# Reshaping a minibinder against CoB--CoM heterodisulfide reductase

A histidine stood on a helical face of the target, along from a pair of leucines and close to a loop bearing a tryptophan. This site belonged to CoB--CoM heterodisulfide reductase from Clostridia, possibly a single domain of it, and the binder was a helical protein of 63 residues. All structures were models, and computation, not experiment, decided whether a change strengthened binding, weakened it or left it alone.

Target sequence: MQYSYYPGCSLEATGVEYNLSTRAVAGALGLELVELPGWTCCGSSSAHAVNKDLALGLAAHNIALAQEQGRDLVVPCSACYTRLCKADHEMRHDPAEKARAERLAGFSYTGKIQIYSFLEIVKDRVGCDEVARAVRKPLTGLKVACYYGCLLVRPPEVRPFDRAEDPTSLDELAAALGAEPVPWCYKTTCCGAGLSLTRPEVVEQLVARILSAAREAGADALVTACPLCQNNLEMRRPAQEGIPVFYFTELMGLAFGLGEAPGWLKKHLVDPFPLLQRFSLVG

Starting binder: MSEEALFRLLRGRPVSREELEMVADLLYREYGDREFYRRFQQAIREGDQEKARRLAIDFLRRH

Here is the predicted structure of the unmutated complex.
């Protein structure tokens, strides 16, 4: 199976371990990820609030690149995924927006390219049975709180990938790796990453609430699919200690027995090695 | 107009020198990066559209 790959600016910077682990587990599952030549940031910042033509043009440019390559597009970052899916949805369903995007980006939109999150590819295209067959070191005994964040599964009409009110794809994947996904009610609560620089005190309260709820549910760790969420949940704490936050692809790499996985984990702000050693998952 | 020129540039399509100046002004207005603006303007002065294109792509990958 072969897909175009849109890493985005976060996976090349603060989320580099998500980029590394995504590529490694994709290879282990027989997925070929081909990076889009000439991709740009999706316009996820303040450009959307001020210059709507630039924002639409950036999203349309990346979609045009995927269309030229002729492969469906994988987007690991939830913020980028939402931005590109929203632009794609508007072009499919609003002739005026389609015409505007076509003028801006200089292409003819065909609608033949589907945009997927990497979690969506693993869950729906590979399937949990195939994931389970690739497991060499089951995550036995590890209890995880699966954290989807506020962007990955919303709005459901744009990309009805999972259930927006109670998503299960990360939970099912974690179980396929031998971990125990715990029931909890903060799966889609916003962590406040967008306010992290301007309202750090509010963000710290939101993060504390999410981390507290995960611990109260009995989780040893959180699992996420977004570099913005992962970084914010680790950064906006009083000390970078306590419950670790994994990308789901890092847990997959551990469970698949990939030798490069410890190198990814060393990049975390909250050190996950004491937990992993306690469960005999490293070392 | 200036947004359209930007995306033609990114796609490797011909853009006029006037259009390149519009792109420079657009990106400075939106991002405020003096070092990028200086380097992009230098590429315009050199008549090197491919250098301008690569500078814009690299810049927009980070922003």
């Amino acid at each position: 199976m072969q897909y175009s790959y849109y890493p985005g600016c976060s996976l090349e910077a603060t989320g580099v371990e998500y980029n590394l682990s995504t590529r490694a587990v994709a290879g282990a599952l027989g997925l070929e990820l081909v990076e889009l030549p000439g991709w740009t940031c999706c316009g996820s910042s303040s450009a959307h609030a001020v210059n709507k033509d630039l924002a639409l043009g950036l999203a349309a440019h990346n979609i045009a690149l995927a269309q030229e390559q002729g492969r469906d597009l994988v987007v690991p970052c939830s913020a980028c995924y939402t931005r590109l899916c929203k632009a794609d949805h508007e072009m499919r369903h609003d002739p005026a927006e389609k015409a505007r995007a076509e003028r801006l980006a200089g292409f003819s939109y065909t609608g033949k390219i589907q945009i997927y999150s990497f979690l969506e590819i693993v869950k729906d295209r590979v399937g949990c049975d195939e994931v389970a067959r690739a497991v060499r070191k089951p995550l036995t005994g590890l209890k995880v709180a699966c954290y989807y964040g506020c962007l990955l599964v919303r709005p459901p009409e744009v990309r009805p990938f999972d259930r927006a009110e109670d998503p299960t794809s990360l939970d099912e994947l974690a179980a396929a790796l031998g971990a125990e996904p715990v029931p909890w009610c903060y799966k889609t609560t916003c962590c406040g990453a967008g306010l992290s620089l301007t309202r750090p005190e509010v963000v710290e309260q939101l993060v504390a609430r999410i981390l507290s709820a995960a611990r109260e549910a009995g989780a040893d760790a959180l699992v996420t699919a977004c570099p913005l969420c992962q970084n914010n949940l680790e950064m906006r704490r009083p000390a970078q200690e306590g419950i670790p936050v994994f990308y789901f692809t890092e847990l997959m790499g551990l469970a698949f027995g990939l030798g490069e996985a410890p190198g990814w984990l060393k990049k975390h702000l909250v050190d996950p090695f004491p937990l992993l050693q306690r469960f005999s998952l490293v070392g | 107009m200036s947004e359209e020129a930007l995306f033609r540039l990114l796609r490797g399509r011909p853009v006029s020198r006037e259009e390149l100046e519009m792109v420079a002004d657009l990106l400075y207005r939106e991002y405020g990066d003096r070092e990028f603006y200086r380097r992009f303007q230098q590429a315009i002065r050199e008549g090197d559209q491919e250098k301008a294109r690569r500078l814009a792509i690299d810049f927009l990958r980070r922003h």

The binder's first helix lay against the target's Leu54, His61 and Leu104. Its second helix reached the target's Asn51, and its fourth met the loop running from Gly38 to Cys41. Each round made one or more replacements in the parent, the best design up to that point, and was judged against it.

## Round 1: Leu6Tyr/Arg29Glu

Leu6, in the binder's first helix, grazed the target's Leu54, while Arg29, in the second, just reached the target's Asn51. Replacing them with tyrosine and glutamate was expected to hurt binding badly. The variant could not be placed reliably on the target. Such light contacts hardly explained the loss; the larger ring or the reversed charge may have disturbed the binder's own packing.

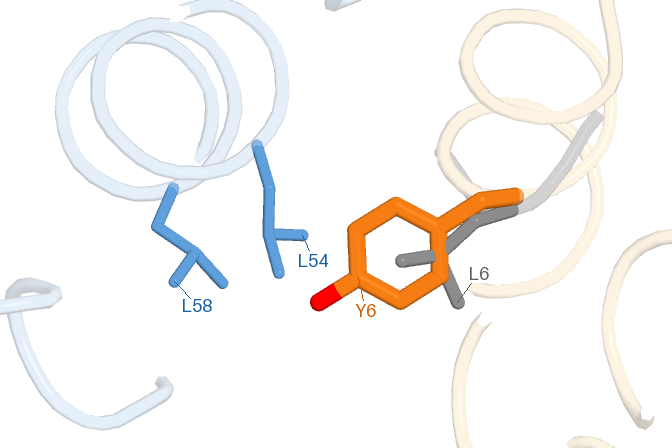
Leu6Tyr near the target's Leu54 and Leu58, with the variant overlaid on the parent's pose, the old side chain gray, the new one orange and target residues blue. Each close-up shows one of several predicted models, with close polar atoms joined by dashes; only those that persist from model to model count as bonds in the text.

## Round 2: Arg13Ile/Glu30Ala

From a binder loop, Arg13 hydrogen-bonded to the backbone of the target's Gly106. Glu30, in the second helix, hydrogen-bonded to the target's Asn51 and rested against Leu54. The pair of replacements was predicted to be harmful, and the binding mode became uncertain. Neither new side chain could form a hydrogen bond, a plausible cause, though the cost could not be divided between them.

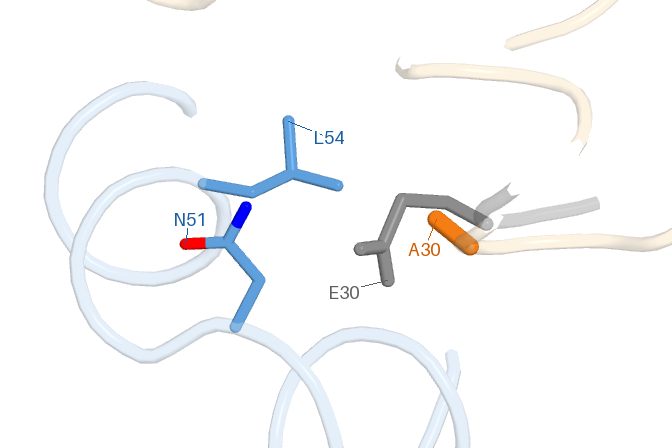
Glu30Ala beside the target's Asn51 and Leu54.

## Round 3: Phe59Leu

Phe59, in the binder's fourth helix, had no lasting contact with the target. Leucine was predicted to be harmless but brought no gain, so it was not kept. It too stayed off the target, yet its neighbours shifted. The binder's Ile57 left Gly38, and its Arg61 traded salt bridges with the target's Glu12 and Glu35 for a hydrogen bond to the Trp39 backbone. That end of the interface apparently had more than one workable arrangement.

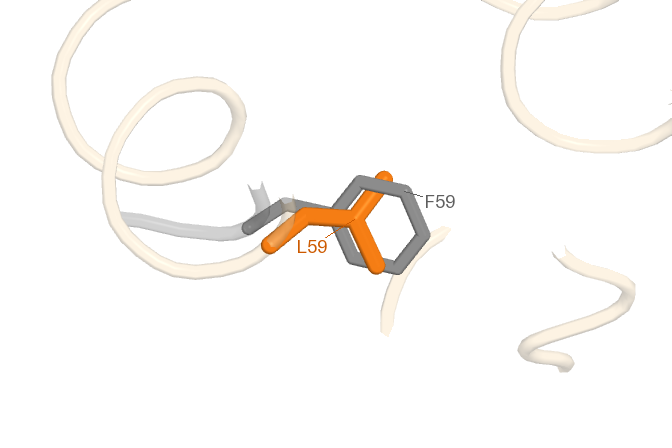
Phe59Leu, with no target residue near enough to be shown.

## Round 4: Glu3Asp

Glu3, near the start of the binder's first helix, hydrogen-bonded to the target's Asn51 and lay against Leu54 and Asp53, whose negative charge it shared. Shortening it to aspartate was expected to hurt, and no dependable complex emerged. Aspartate probably kept the unfavourable charge while offering less reach toward Asn51 and less carbon to cover Leu54.

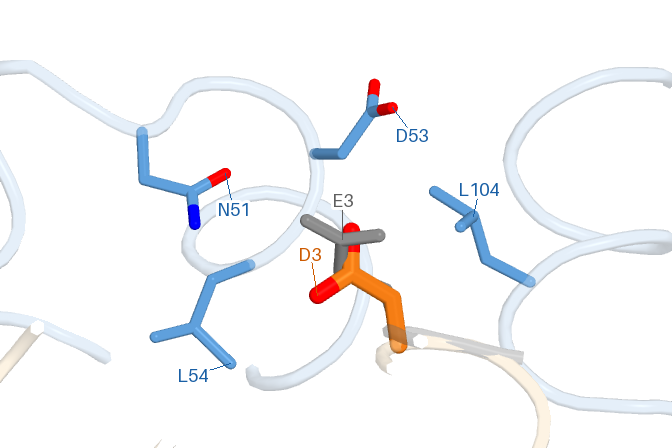
Glu3Asp among the target's Asn51, Asp53, Leu54 and Leu104.

## Round 5: Tyr31Phe/Leu60Ile

The binder's Tyr31, in the second helix, brushed the target's Leu54 and Leu58. Leu60, in the fourth, leaned on the target's Thr40 and shared a backbone-to-backbone hydrogen bond with Cys41. Together the replacements were predicted to be very harmful, leaving the binder's position unresolved. Isoleucine branches close to the main chain and may have crowded that bond, but losing the tyrosine hydroxyl could equally have mattered.

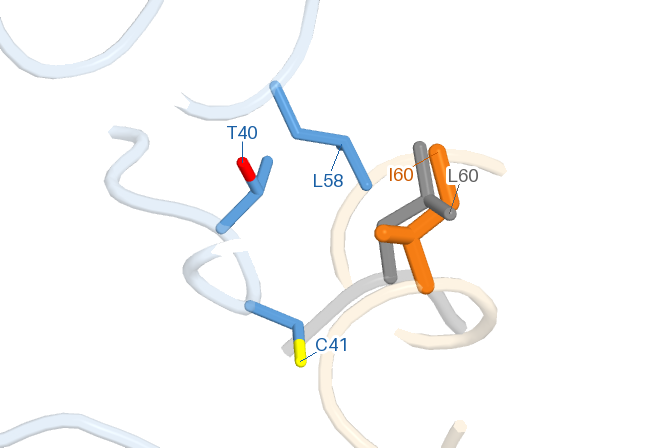
Leu60Ile with the target's Thr40, Cys41 and Leu58.

## Round 6: Arg13Asn

This round changed only the binder's Arg13, the loop residue bonded to the backbone of the target's Gly106. Asparagine was predicted to be harmless, and without an advantage it was not adopted. It held no persistent target contact, and the binder's Arg11 also lost its hydrogen bond to the Ala105 backbone. These bonds seemed dispensable, which cast some suspicion on Glu30Ala in round 2, although isoleucine at 13 need not have behaved like asparagine.

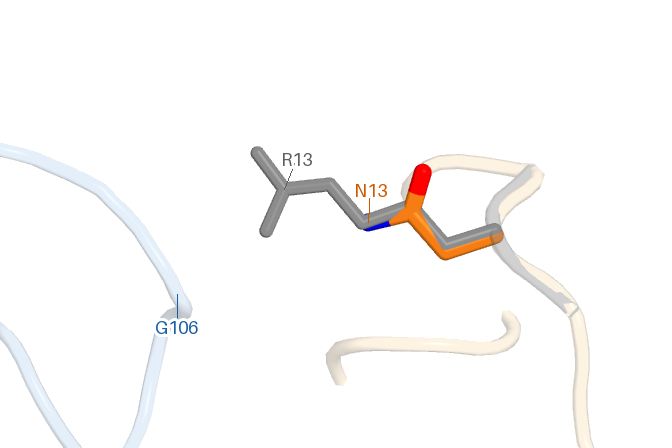
Arg13Asn next to the target's Gly106.

## Round 7: Phe7Ser

Phe7 projected from the binder's first helix into a hollow lined by the target's Leu54, Gly57, Leu58, His61, Leu104 and Ala105. A serine here was expected to hurt severely. The model no longer settled on a binding mode, most likely because a small polar side chain left this largely nonpolar hollow empty.

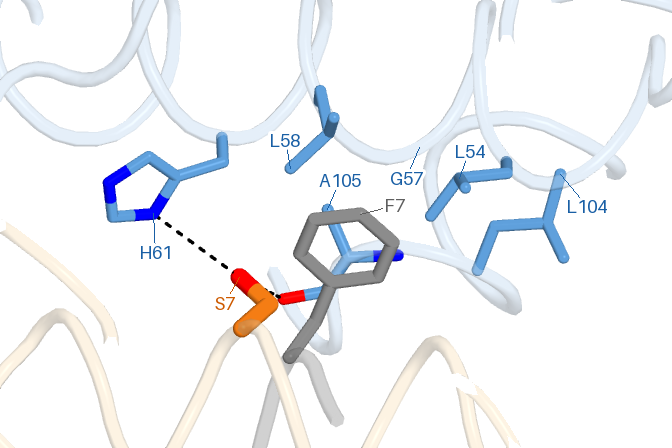
Phe7Ser amid the target's Leu54, Gly57, Leu58, His61, Leu104 and Ala105.

## Round 8: Glu3Gln/Phe7Leu

The binder's Glu3, which sat by the target's Asn51, Asp53 and Leu54, became an uncharged glutamine, and Phe7, in the hollow, became leucine. The prediction was that this would be very harmful. No trustworthy placement was found. Leucine may have been too small a substitute for the ring, but the glutamine's share was unknown.

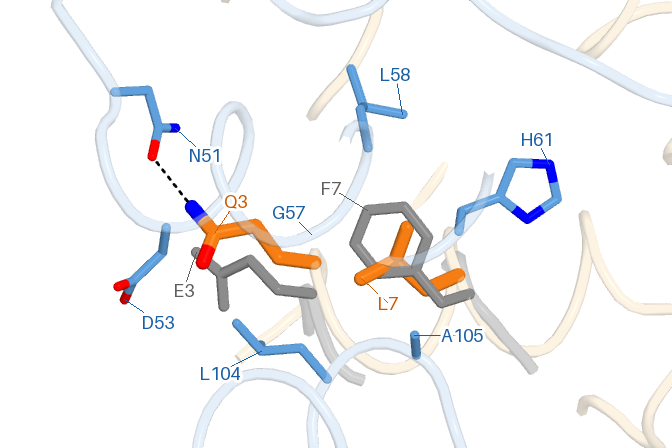
Glu3Gln/Phe7Leu with the target's Asn51, Asp53, Gly57, Leu58, His61, Leu104 and Ala105.

## Round 9: Phe7Ile

Isoleucine alone replaced the binder's Phe7, whose ring spanned the target's Leu54, His61 and Ala105. This was expected to hurt greatly, and the complex was again poorly defined. Being hydrophobic was evidently not enough. The target's Gly57, lacking a side chain, probably left a space that suited a flat ring better than a short, branched group.

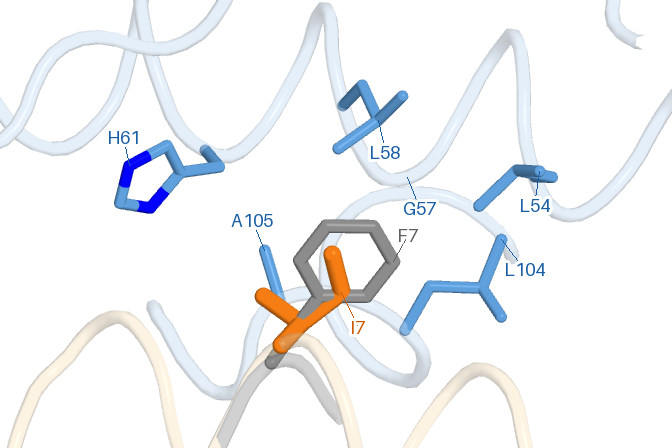
Phe7Ile facing the target's Leu54, Gly57, Leu58, His61, Leu104 and Ala105.

## Round 10: Glu3Asp/Arg13Met

Two binder residues that hydrogen-bonded to the target were replaced, Glu3 at Asn51 and Arg13 at Gly106. The combination was predicted to be highly harmful and gave no credible docking. Aspartate had already been costly by itself. The larger loss here hinted that a nonpolar methionine suited the loop poorly, though no contacts were available to confirm it.

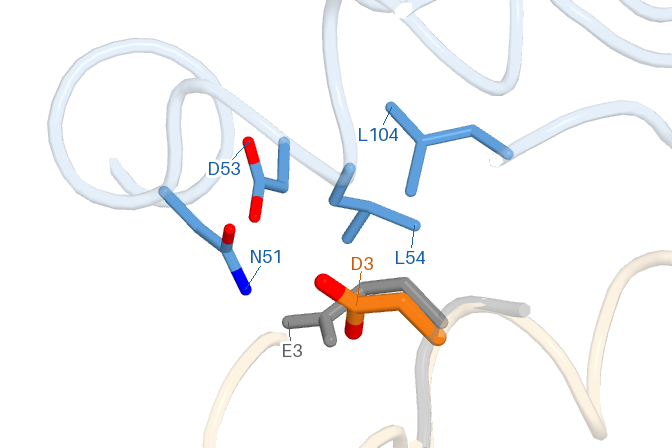
Glu3Asp, one of the paired replacements, near the target's Asn51, Asp53, Leu54 and Leu104.

## Round 11: Glu3Leu/Leu10Arg

Both replacements fell in the binder's first helix, where Glu3 bordered the target's Asp53 and Leu54, and Leu10 rested on His61. They were expected to hurt substantially, and where the variant would sit was unclear. Arginine may have spoiled the nonpolar cover over His61, but the pairing allowed no separate verdict on leucine at position 3.

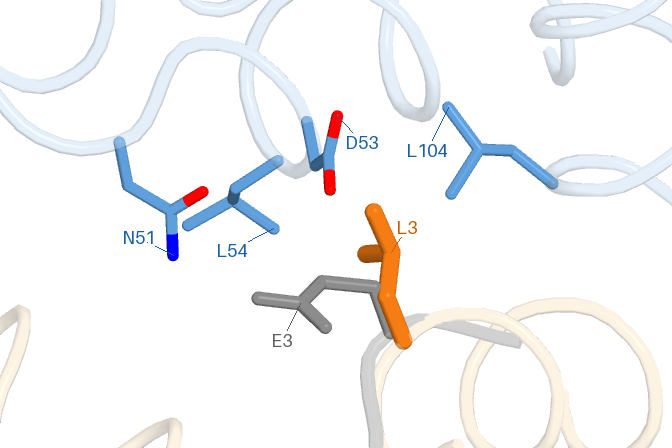
Glu3Leu, overlaid on the parent's pose, with the target's Asn51, Asp53, Leu54 and Leu104.

## Round 12: Leu60Lys

The binder's Leu60 met the target's Thr40 with its side chain and Cys41 with its backbone. Lysine was predicted to be very harmful, and the model lost any firm orientation. A lysine could in principle make the same backbone bond, so the likelier trouble was a flexible, charged side chain where compact nonpolar packing had been.

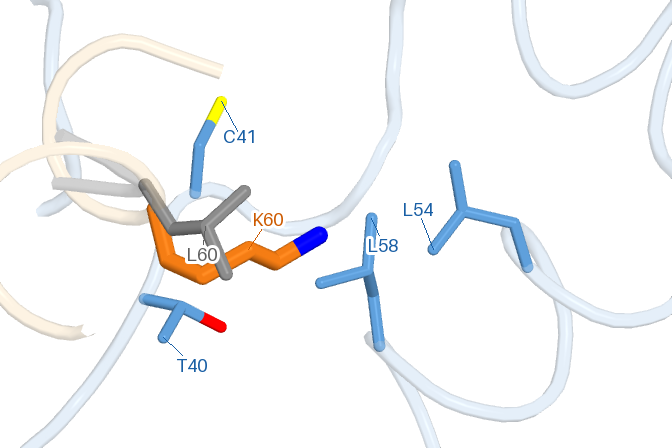
Leu60Lys, superimposed on the parent's pose, near the target's Thr40, Cys41, Leu54 and Leu58.

## Round 13: Phe7Lys

Lysine was next tried in place of the binder's Phe7, in the hollow between the target's Leu54, His61 and Leu104. The expectation was that it would hurt heavily. No convincing complex formed in the model. Lysine had length but lacked the ring's breadth, and burying its charge among leucines would presumably have been costly.

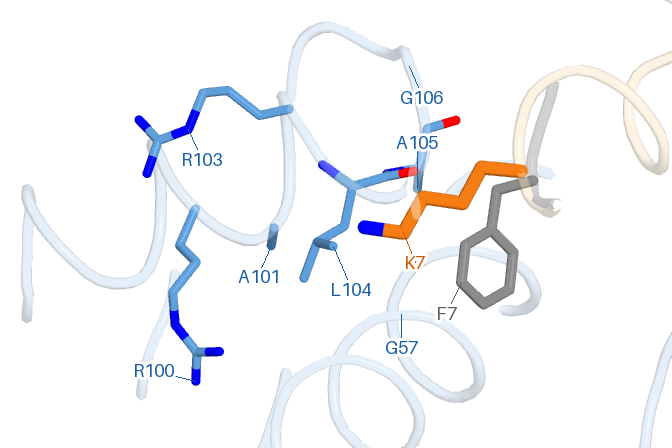
Phe7Lys, laid over the parent's pose, with target residues including Gly57, Arg103, Leu104 and Ala105.

## Round 14: Glu3Ile

Isoleucine replaced the binder's Glu3, which hydrogen-bonded to the target's Asn51 and held its charge near Asp53. This replacement was predicted to be helpful, and the variant became the new parent. Ile3 gave up the hydrogen bond, stayed against Asp53 and Leu54, and also reached the target's Leu104. Removing the repulsion and bridging the leucines apparently outweighed the lost bond, consistent with the poor showing of aspartate.

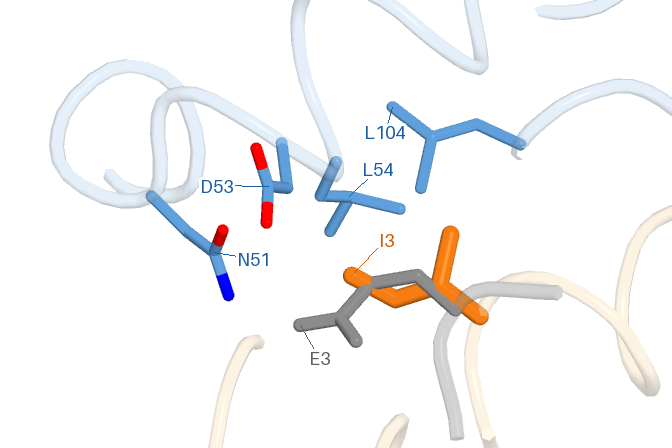
Glu3Ile with the target's Asn51, Asp53, Leu54 and Leu104.

## Round 15: Arg34Glu/Ile57Ala

In the parent, now carrying Ile3, Arg34 of the third helix had no stable target contact, and Ile57 of the fourth touched the target's Gly38. The two replacements were expected to help a great deal, and both were carried forward. Neither Glu34 nor Ala57 made a lasting contact with the target, so the contacts did not explain the gain. Less crowding at the target loop or a better charge balance within the binder was possible, but neither replacement was tested alone.

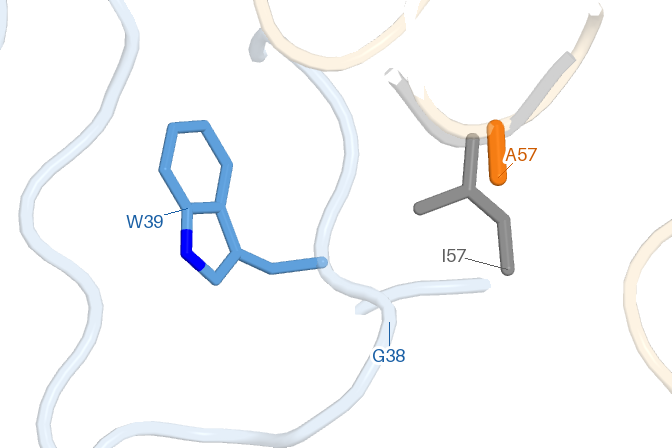
Ile57Ala beside the target's Gly38 and Trp39.

## Round 16: Leu55Ile

Leu55, in the binder's fourth helix, did not consistently touch the target. Isoleucine was predicted to be harmless, with no benefit, and the parent stood. Ile55 also stayed clear of the target, while the binder's Tyr31 slipped off Leu54, suggesting a small internal adjustment that the interface could absorb.

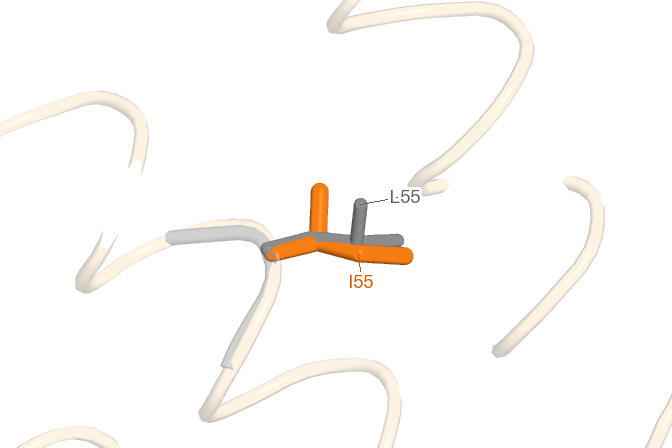
Leu55Ile, too far from the target for any of its residues to appear.

## Round 17: Ile3Phe/Leu10Phe

The binder's Ile3 lay against the target's Asp53, Leu54 and Leu104, and Leu10 covered His61. Phenylalanine at both positions was expected to hurt badly. Phe3 touched Asn51 and Leu54 but no longer Asp53 or Leu104, while Phe10 remained on His61. Between them, the binder's Phe7 lost Leu54 and picked up Leu104. The added bulk may have pushed this central ring out of its best seat, though either replacement could have been responsible.

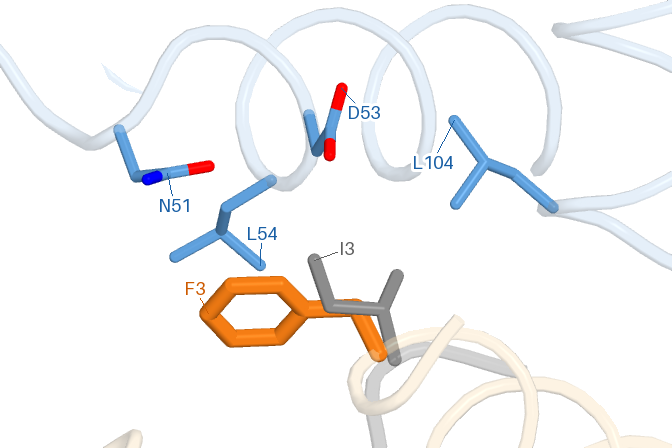
Ile3Phe among the target's Asn51, Asp53, Leu54 and Leu104.

## The final design: Glu3Ile/Arg34Glu/Ile57Ala

The best design came from round 15. It was predicted to bind far better than the starting binder, and its interface was modelled with confidence.

Final binder: MSIEALFRLLRGRPVSREELEMVADLLYREYGDEEFYRRFQQAIREGDQEKARRLAADFLRRH

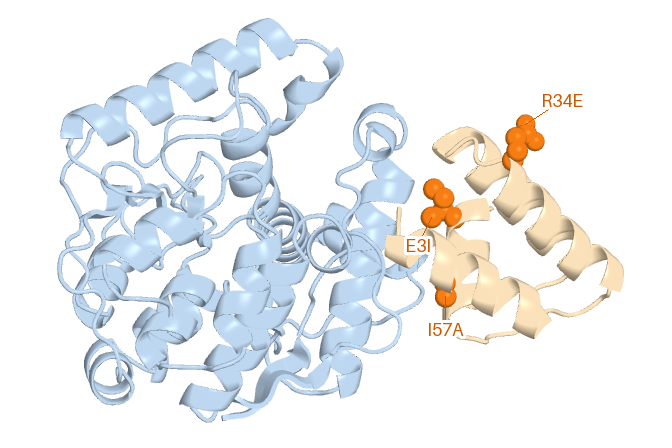
The whole final complex, with the target pale blue, the binder pale orange and the side chains that differ from the start as orange spheres.

## What this target wants from a binder

The predictions favored, above all, phenylalanine at binder position 7, against the target's Leu54, Gly57, Leu58, His61 and Ala105. Smaller, aliphatic or charged side chains there all fared poorly. Beside it they favored isoleucine at 3, rather than an acid near the target's Asp53, and keeping leucine at 10 over His61. Designs with arginine at 10, or rings at both 3 and 10, lost heavily.

A second anchor appeared to be the binder's Leu60, with nonpolar packing at the target's Thr40 and a backbone bond to Cys41; lysine was strongly disfavored there. The binder's Glu30 and Tyr31, near the target's Asn51 and Leu54, looked worth retaining, though each was replaced only alongside another residue.

Around the rim, the binder's Arg11 paired with the target's Glu68, its Arg61 with Glu12 and Glu35, and its Arg13 with the Gly106 backbone. The Arg13 bond and the Arg61 salt bridges could be lost with little predicted cost. Finally, the predictions favored Glu34 and Ala57 together in the binder, even though neither held the target directly.